The starting design was a nanobody set against RelE, the toxin of a bacterial addiction module.

Target sequence: MPQSERPLIWVGSSRRDLRGFPRQVRREIGQALFAAQQGETDPAAKPLKGFGGRFVVEIIADHADDTWRAVYTVRFPEAIYVLHAFQKKSKRRIVTPKKDMDLIHRRLAEAERLHRERQN

Starting nanobody: EVQLVESGGGLVQPGGSLRLSCAASGRTSSIYIMGWFRQAPGQEREFVALILWKGKLADYSDSAKGRFTISRDNAKNTVYLQMNSLKPEDTGVYFCAAALPGAGGEWYWGQGTQVTVSS

Computed backbone of the complex, before any changes:
Amino acid sequence: MPQSERPLIWVGSSRRDLRGFPRQVRREIGQALFAAQQGETDPAAKPLKGFGGRFVVEIIADHADDTWRAVYTVRFPEAIYVLHAFQKKSKRRIVTPKKDMDLIHRRLAEAERLHRERQN
Amino acid sequence: EVQLVESGGGLVQPGGSLRLSCAASGRTSSIYIMGWFRQAPGQEREFVALILWKGKLADYSDSAKGRFTISRDNAKNTVYLQMNSLKPEDTGVYFCAAALPGAGGEWYWGQGTQVTVSS
């Protein structure tokens, strides 16, 4: 049997935030999310440091002088949970800002809650 | 239930390599994540490496990244951990773990295999 495509579940404002990105960035992130739905990992996606064992993955897309990020988790088998989308204004900073890390932590907890609700 | 049996542990010198194996048996069709945790004496069990069972994504602890490689053979229901550039800090009991669908945080565990890196 072919593997079923997992749906995307957008946590918080993640979908709205992504829709505000440049068109080329949205296309690149969309391609990476589609790969995740198929059980694959796009070359632009890599595990996010600090979330060991929870399969939190960041997609990195560069456009002009800015870097754009989208973060998702594949920890749960029923869906790809998209946790956060944000712009990184400087390519020199390789570390995710604390505010974005804190938000990702909170939304990962929300994804865990949503997962448990779906198991009932 | 799922049963997990580890092998491949042993004594190595710093800088050496080991390859751990973990074979799963029982109701294995529902496994969606497998991998490795480790525990040193007097410490809590810590994450080392995990891999999706139906995909290519692997997730590594900071201490493992760049030195350890997790892989799987779905036909044999087996996951492997290739450990290179071993350090004394890697000493501990390595447990195979498997996650199945259900309430989050539920894991099946093997009995562990000892890895000792002599200083």

Residues are numbered sequentially along each chain, not by an antibody convention. The binder sat across two target loops. On one, its I33, L50, L52 and L57 surrounded F55, framework residue F47 covered G52 and G53, and D59 hydrogen-bonded to the backbone of G53 and F55. On the other, binder I33 met R75, L52 met V74, and Y32 and P101 rested against P77, with Y32 also bonding to the R75 backbone. All structures and binding effects described here came from computation, not experiment.

## Trial 1: I33V and A58L

When it came to I33V and A58L, predicted binding got much worse. Binder I33 had packed against target F55 and R75, while A58 only grazed P47 and F55. The variant could not be placed reliably, and either lost packing or added bulk might have been responsible.

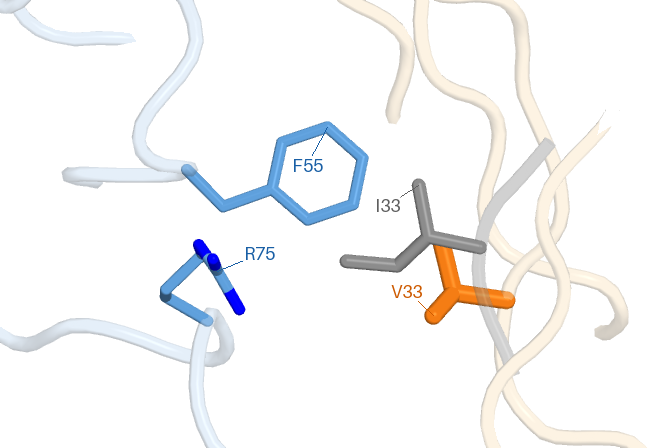
I33V beside target F55 and R75, with the old side chain gray, the new one orange and target residues blue. These views use one predicted model apiece and draw its polar contacts as dashes; some don't hold up in repeat predictions, and the text doesn't count them.

## Trial 2: I51Y

With I51Y in CDR2, the binder's modelled hold loosened. Both residues merely brushed target F55, so the contacts did not explain the loss.

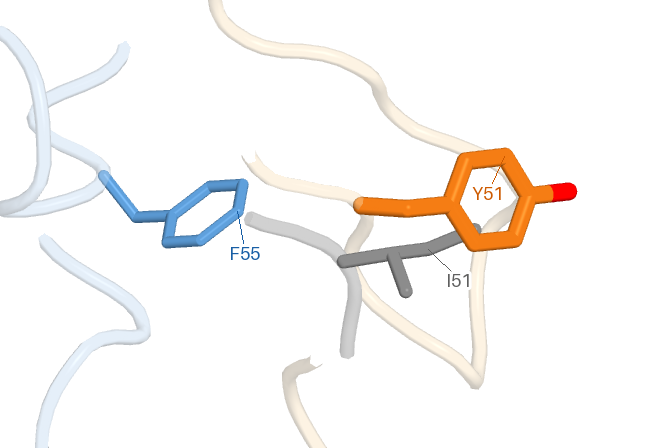
I51Y beside target F55.

## Trial 3: K54L

Per the model, binding after K54L moved sharply downward. This CDR2 lysine had scarcely reached target G39, yet leucine left no dependable pose. The position may need a charged or polar side chain.

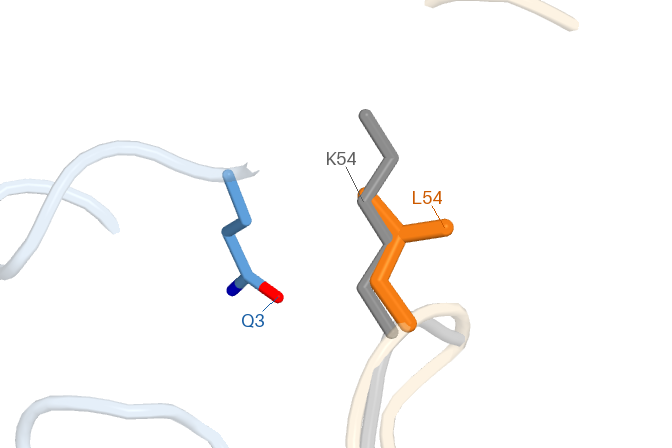
K54L on the earlier pose, with target Q3.

## Trial 4: L52F and K56V

For L52F with K56V, predicted binding got far worse. Binder L52 had fitted against target F55 and V74, and K56 had skimmed G39 and E40. No clear pose emerged to distinguish crowding by the ring from loss of the lysine.

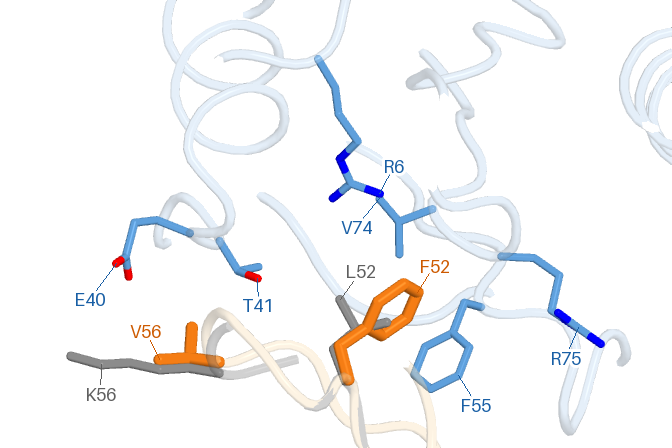
L52F and K56V on the earlier pose, with target R6, E40, T41, F55, V74 and R75.

## Trial 5: K54R

With K54R, the computed hold was essentially unchanged, and the edit was not kept. Arginine made no lasting contact, giving up the faint touch on target G39. Its tolerance, unlike leucine's, suggested that charge or polarity mattered here.

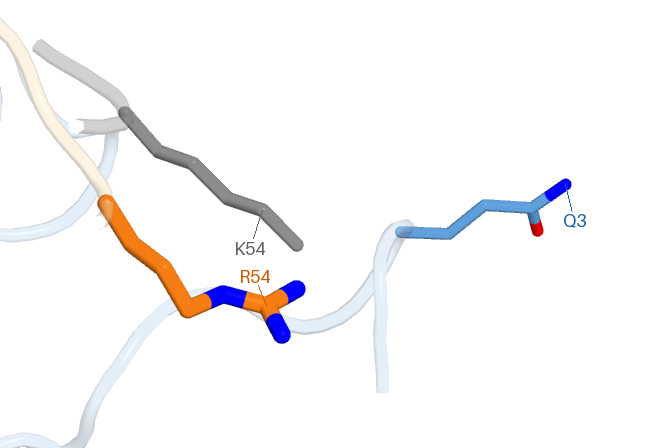
K54R with target Q3.

## Trial 6: I51P and G105I

Modelled binding after I51P and G105I fell steeply, and the pose became uncertain. The original residues had only brushed target F55 and R75, respectively. Introducing proline and removing glycine both restrict a backbone, so either could have distorted the binder.

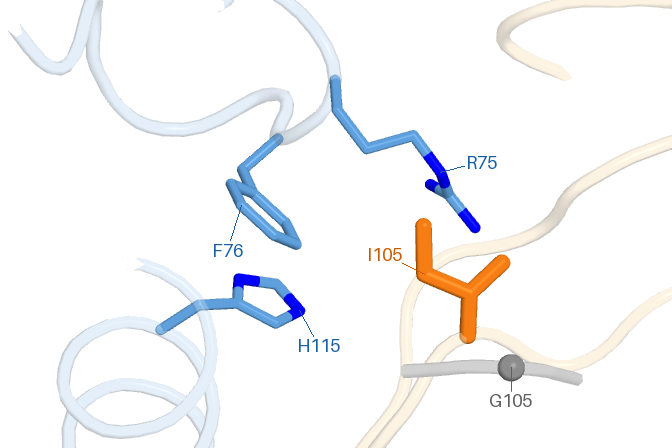
G105I on the earlier pose, with target R75, F76 and H115.

## Trial 7: A99E

When it came to A99E, predicted binding got much better. The CDR3 alanine had made no stable contact, whereas glutamate formed a salt bridge with target R75, probably helping by pairing that positive charge. Binder D59 also gained a hydrogen bond to the backbone of target R54. This became the best design so far.

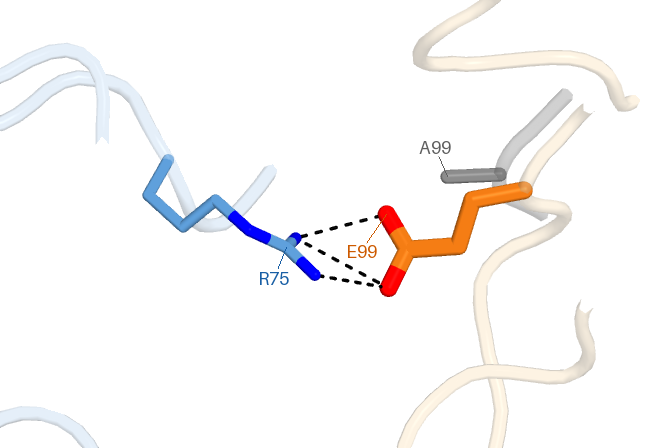
A99E beside target R75.

## Trial 8: I33W and L50T

With I33W and L50T, the modelled hold loosened greatly relative to the A99E design. Tryptophan kept contact with target F55 but lost R75, while threonine still met G53 and F55. Binder D59 lost its packing on target G52 and its backbone bonds to R54 and F55. A new salt bridge from binder D62 to target K49 apparently could not compensate.

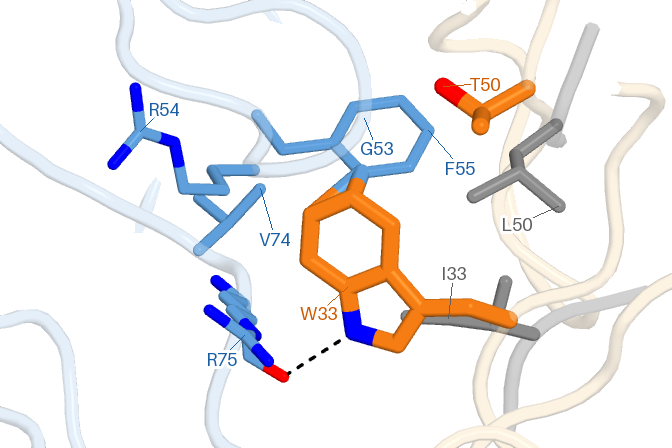
I33W and L50T with target G53, R54, F55, V74 and R75.

## Trial 9: I51R and K54R

Per the model, binding after I51R and K54R moved upward, and both joined A99E in the best design so far. Binder position 51 still only grazed target F55, and position 54 remained without steady contact. Nearby, binder L57 gained packing on target V57, while L50 left G53, suggesting an indirect adjustment of CDR2. K54R had been neutral earlier, but I51R was never tested alone, so the credit stayed with the pair.

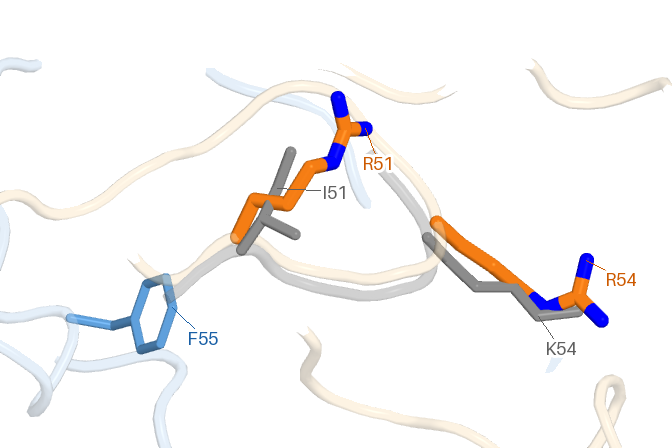
I51R and K54R with target F55.

## Trial 10: L52F and A103F

For L52F with A103F, predicted binding got much worse. Binder F52 retained target F55 and V74, and position 103 went from brushing Q119 to packing against N120. However, binder Y32 lost a hydrogen bond to target R6 while gaining one to the R75 backbone, L57 lost V57, and D59 lost the R54 backbone. Either ring might have shifted the binder.

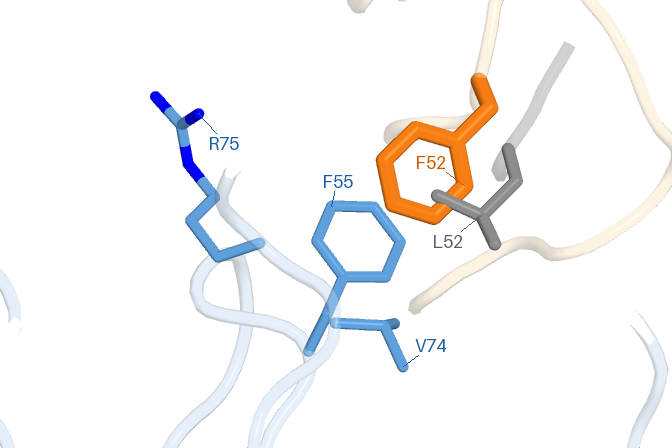
L52F with target F55, V74 and R75.

## Trial 11: D59N

With D59N, the computed hold loosened. Asparagine still packed on target G52, G53 and F55, but kept only the F55 backbone bond, losing those to G53 and R54. Aspartate's two accepting oxygens probably suited this loop's backbone NH groups better than an amide did.

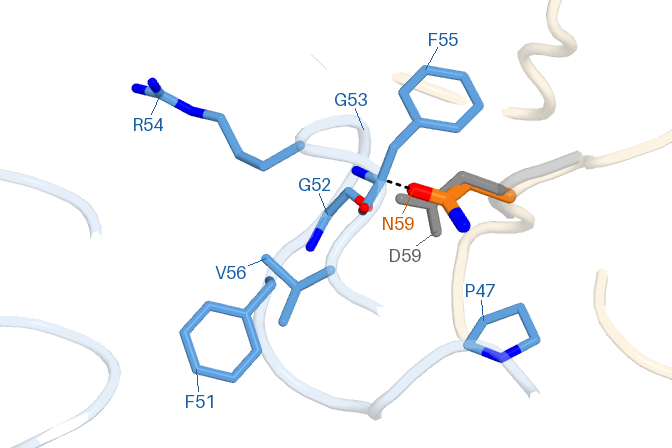
D59N with target P47 and the stretch from F51 to V56.

## Trial 12: A103N

Modelled binding after A103N moved neither up nor down appreciably, and alanine was retained. The edit removed only a glancing contact with target Q119, suggesting that this CDR3 position contributed little.

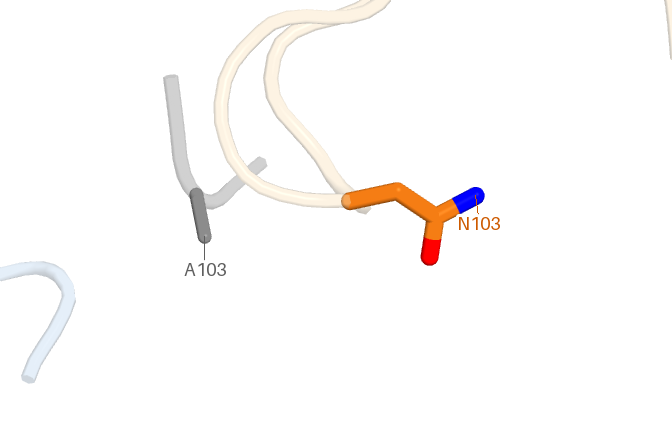
A103N, with the old binder laid onto the new pose and no target residue close enough to draw.

## Trial 13: L52Y and L57V

When it came to L52Y and L57V, predicted binding got far worse, with no trustworthy pose. Both binder leucines had flanked target F55, with L52 also reaching V74 and L57 reaching V57. Enlarging one and shortening the other may have spoiled that hydrophobic fit.

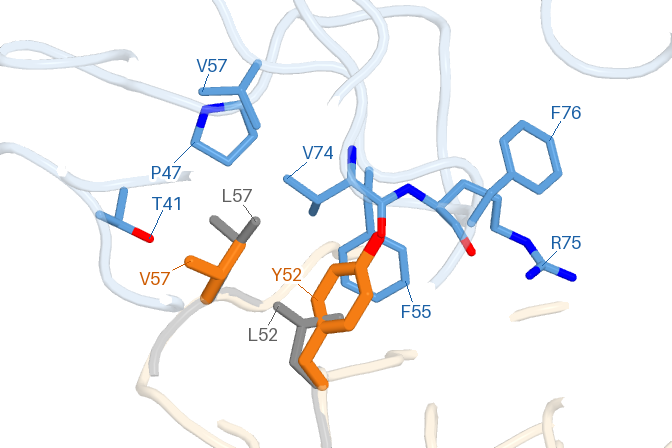
L52Y and L57V on the earlier pose, with target T41, P47, F55, V57 and V74 to F76.

## Trial 14: P101I

With P101I, the modelled hold was about unchanged, and proline stayed. Packing against target P77 dwindled to a light touch, so this CDR3 contact appeared to be secondary.

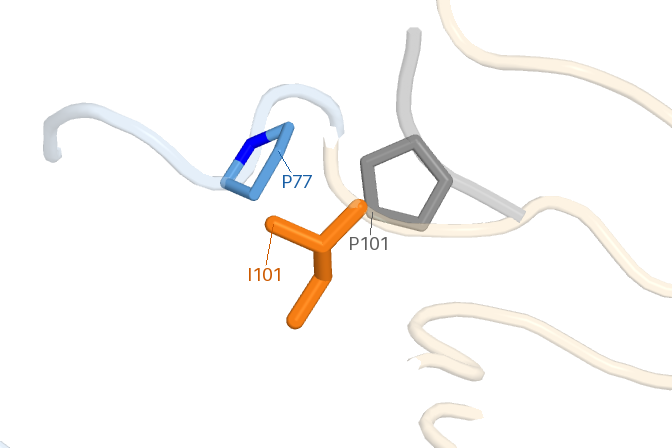
P101I beside target P77.

## Trial 15: R51G

Per the model, binding after R51G moved downward. Glycine, like arginine, only skimmed target F55. Since tyrosine had also fared poorly here, the side chain may have influenced the shape of CDR2, though the contacts did not show how.

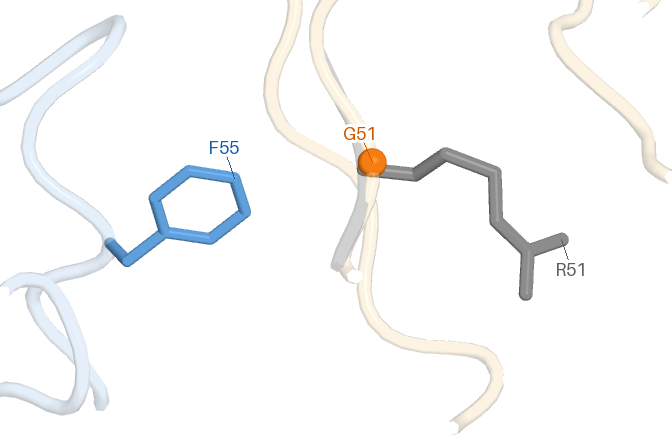
R51G beside target F55.

## Trial 16: Y32D

For Y32D, predicted binding got much worse, and no reliable pose remained. The CDR1 tyrosine had hydrogen-bonded to target R6 and the V74 backbone while lying against R75, F76 and P77. Aspartate probably lacked the reach and ring surface to replace it, despite the nearby arginines.

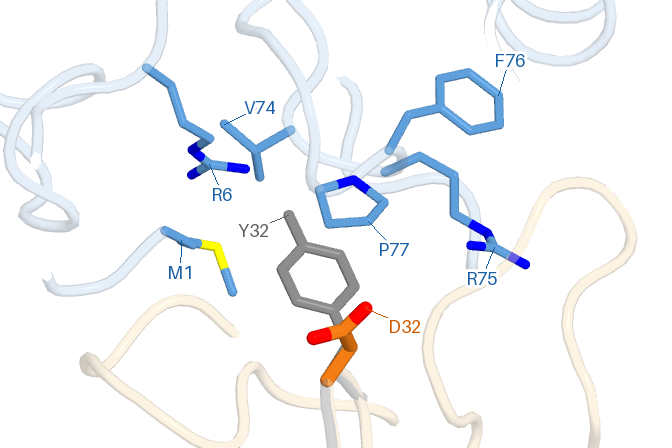
Y32D on the earlier pose, with target M1, R6 and V74 to P77.

## Trial 17: L50F and L52H

With L50F and L52H, the computed hold loosened greatly, leaving the pose unresolved. Both binder leucines had packed against target F55, and L52 against V74 too. Rigid rings may have fitted poorly there, although the two effects could not be separated.

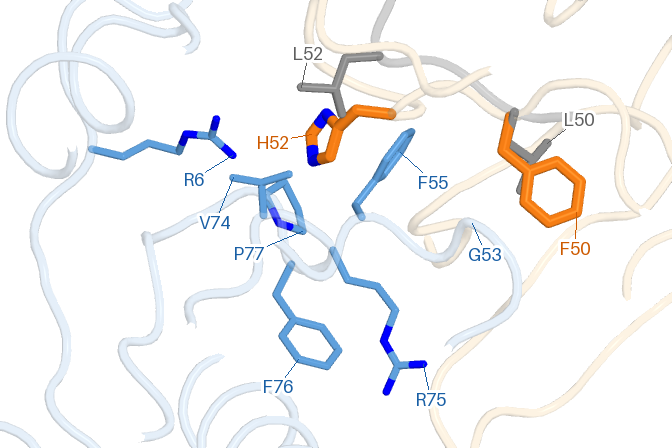
L50F and L52H with target R6, G53, F55 and V74 to P77.

## The final design and the target's preferences

The best design overall came from trial 9 and carried I51R, K54R and A99E. Its predicted binding was far better than that of the starting design, and its interface was modelled with confidence.

Final nanobody: EVQLVESGGGLVQPGGSLRLSCAASGRTSSIYIMGWFRQAPGQEREFVALRLWRGKLADYSDSAKGRFTISRDNAKNTVYLQMNSLKPEDTGVYFCAAELPGAGGEWYWGQGTQVTVSS

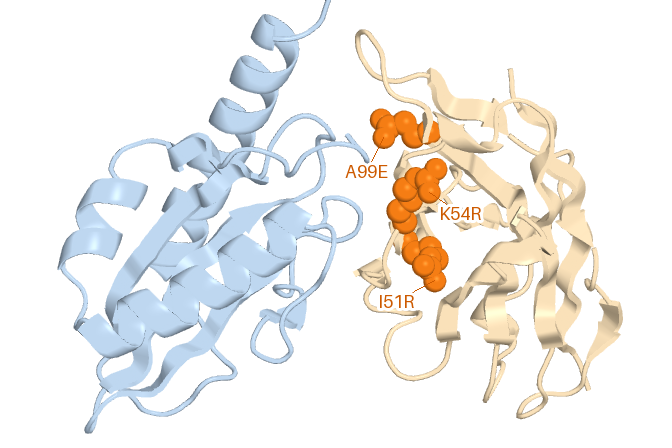
The whole final complex, with the target pale blue, the binder pale orange and the side chains that differ from the start as orange spheres.

The predictions favored aliphatic side chains around target F55, supplied by binder I33, L50, L52 and L57. Every variant altering this cluster fared much worse, including all those with a ring at position 52, although each carried a second edit. Beside the cluster, binder F47 covered the target's glycines, and aspartate was preferred to asparagine at binder position 59 for bonding to the backbone from G53 to F55.

On the target's V74 to P77 loop, the predictions favored tyrosine at binder position 32 and glutamate at 99 to pair with R75. At binder positions 51 and 54 they favored the pair of arginines, despite little direct contact, while 101 and 103 each tolerated a substitution. They argued against tyrosine or glycine at 51, leucine at 54, aspartate at 32, and new contacts gained at the expense of the binder's D59 hydrogen bonds.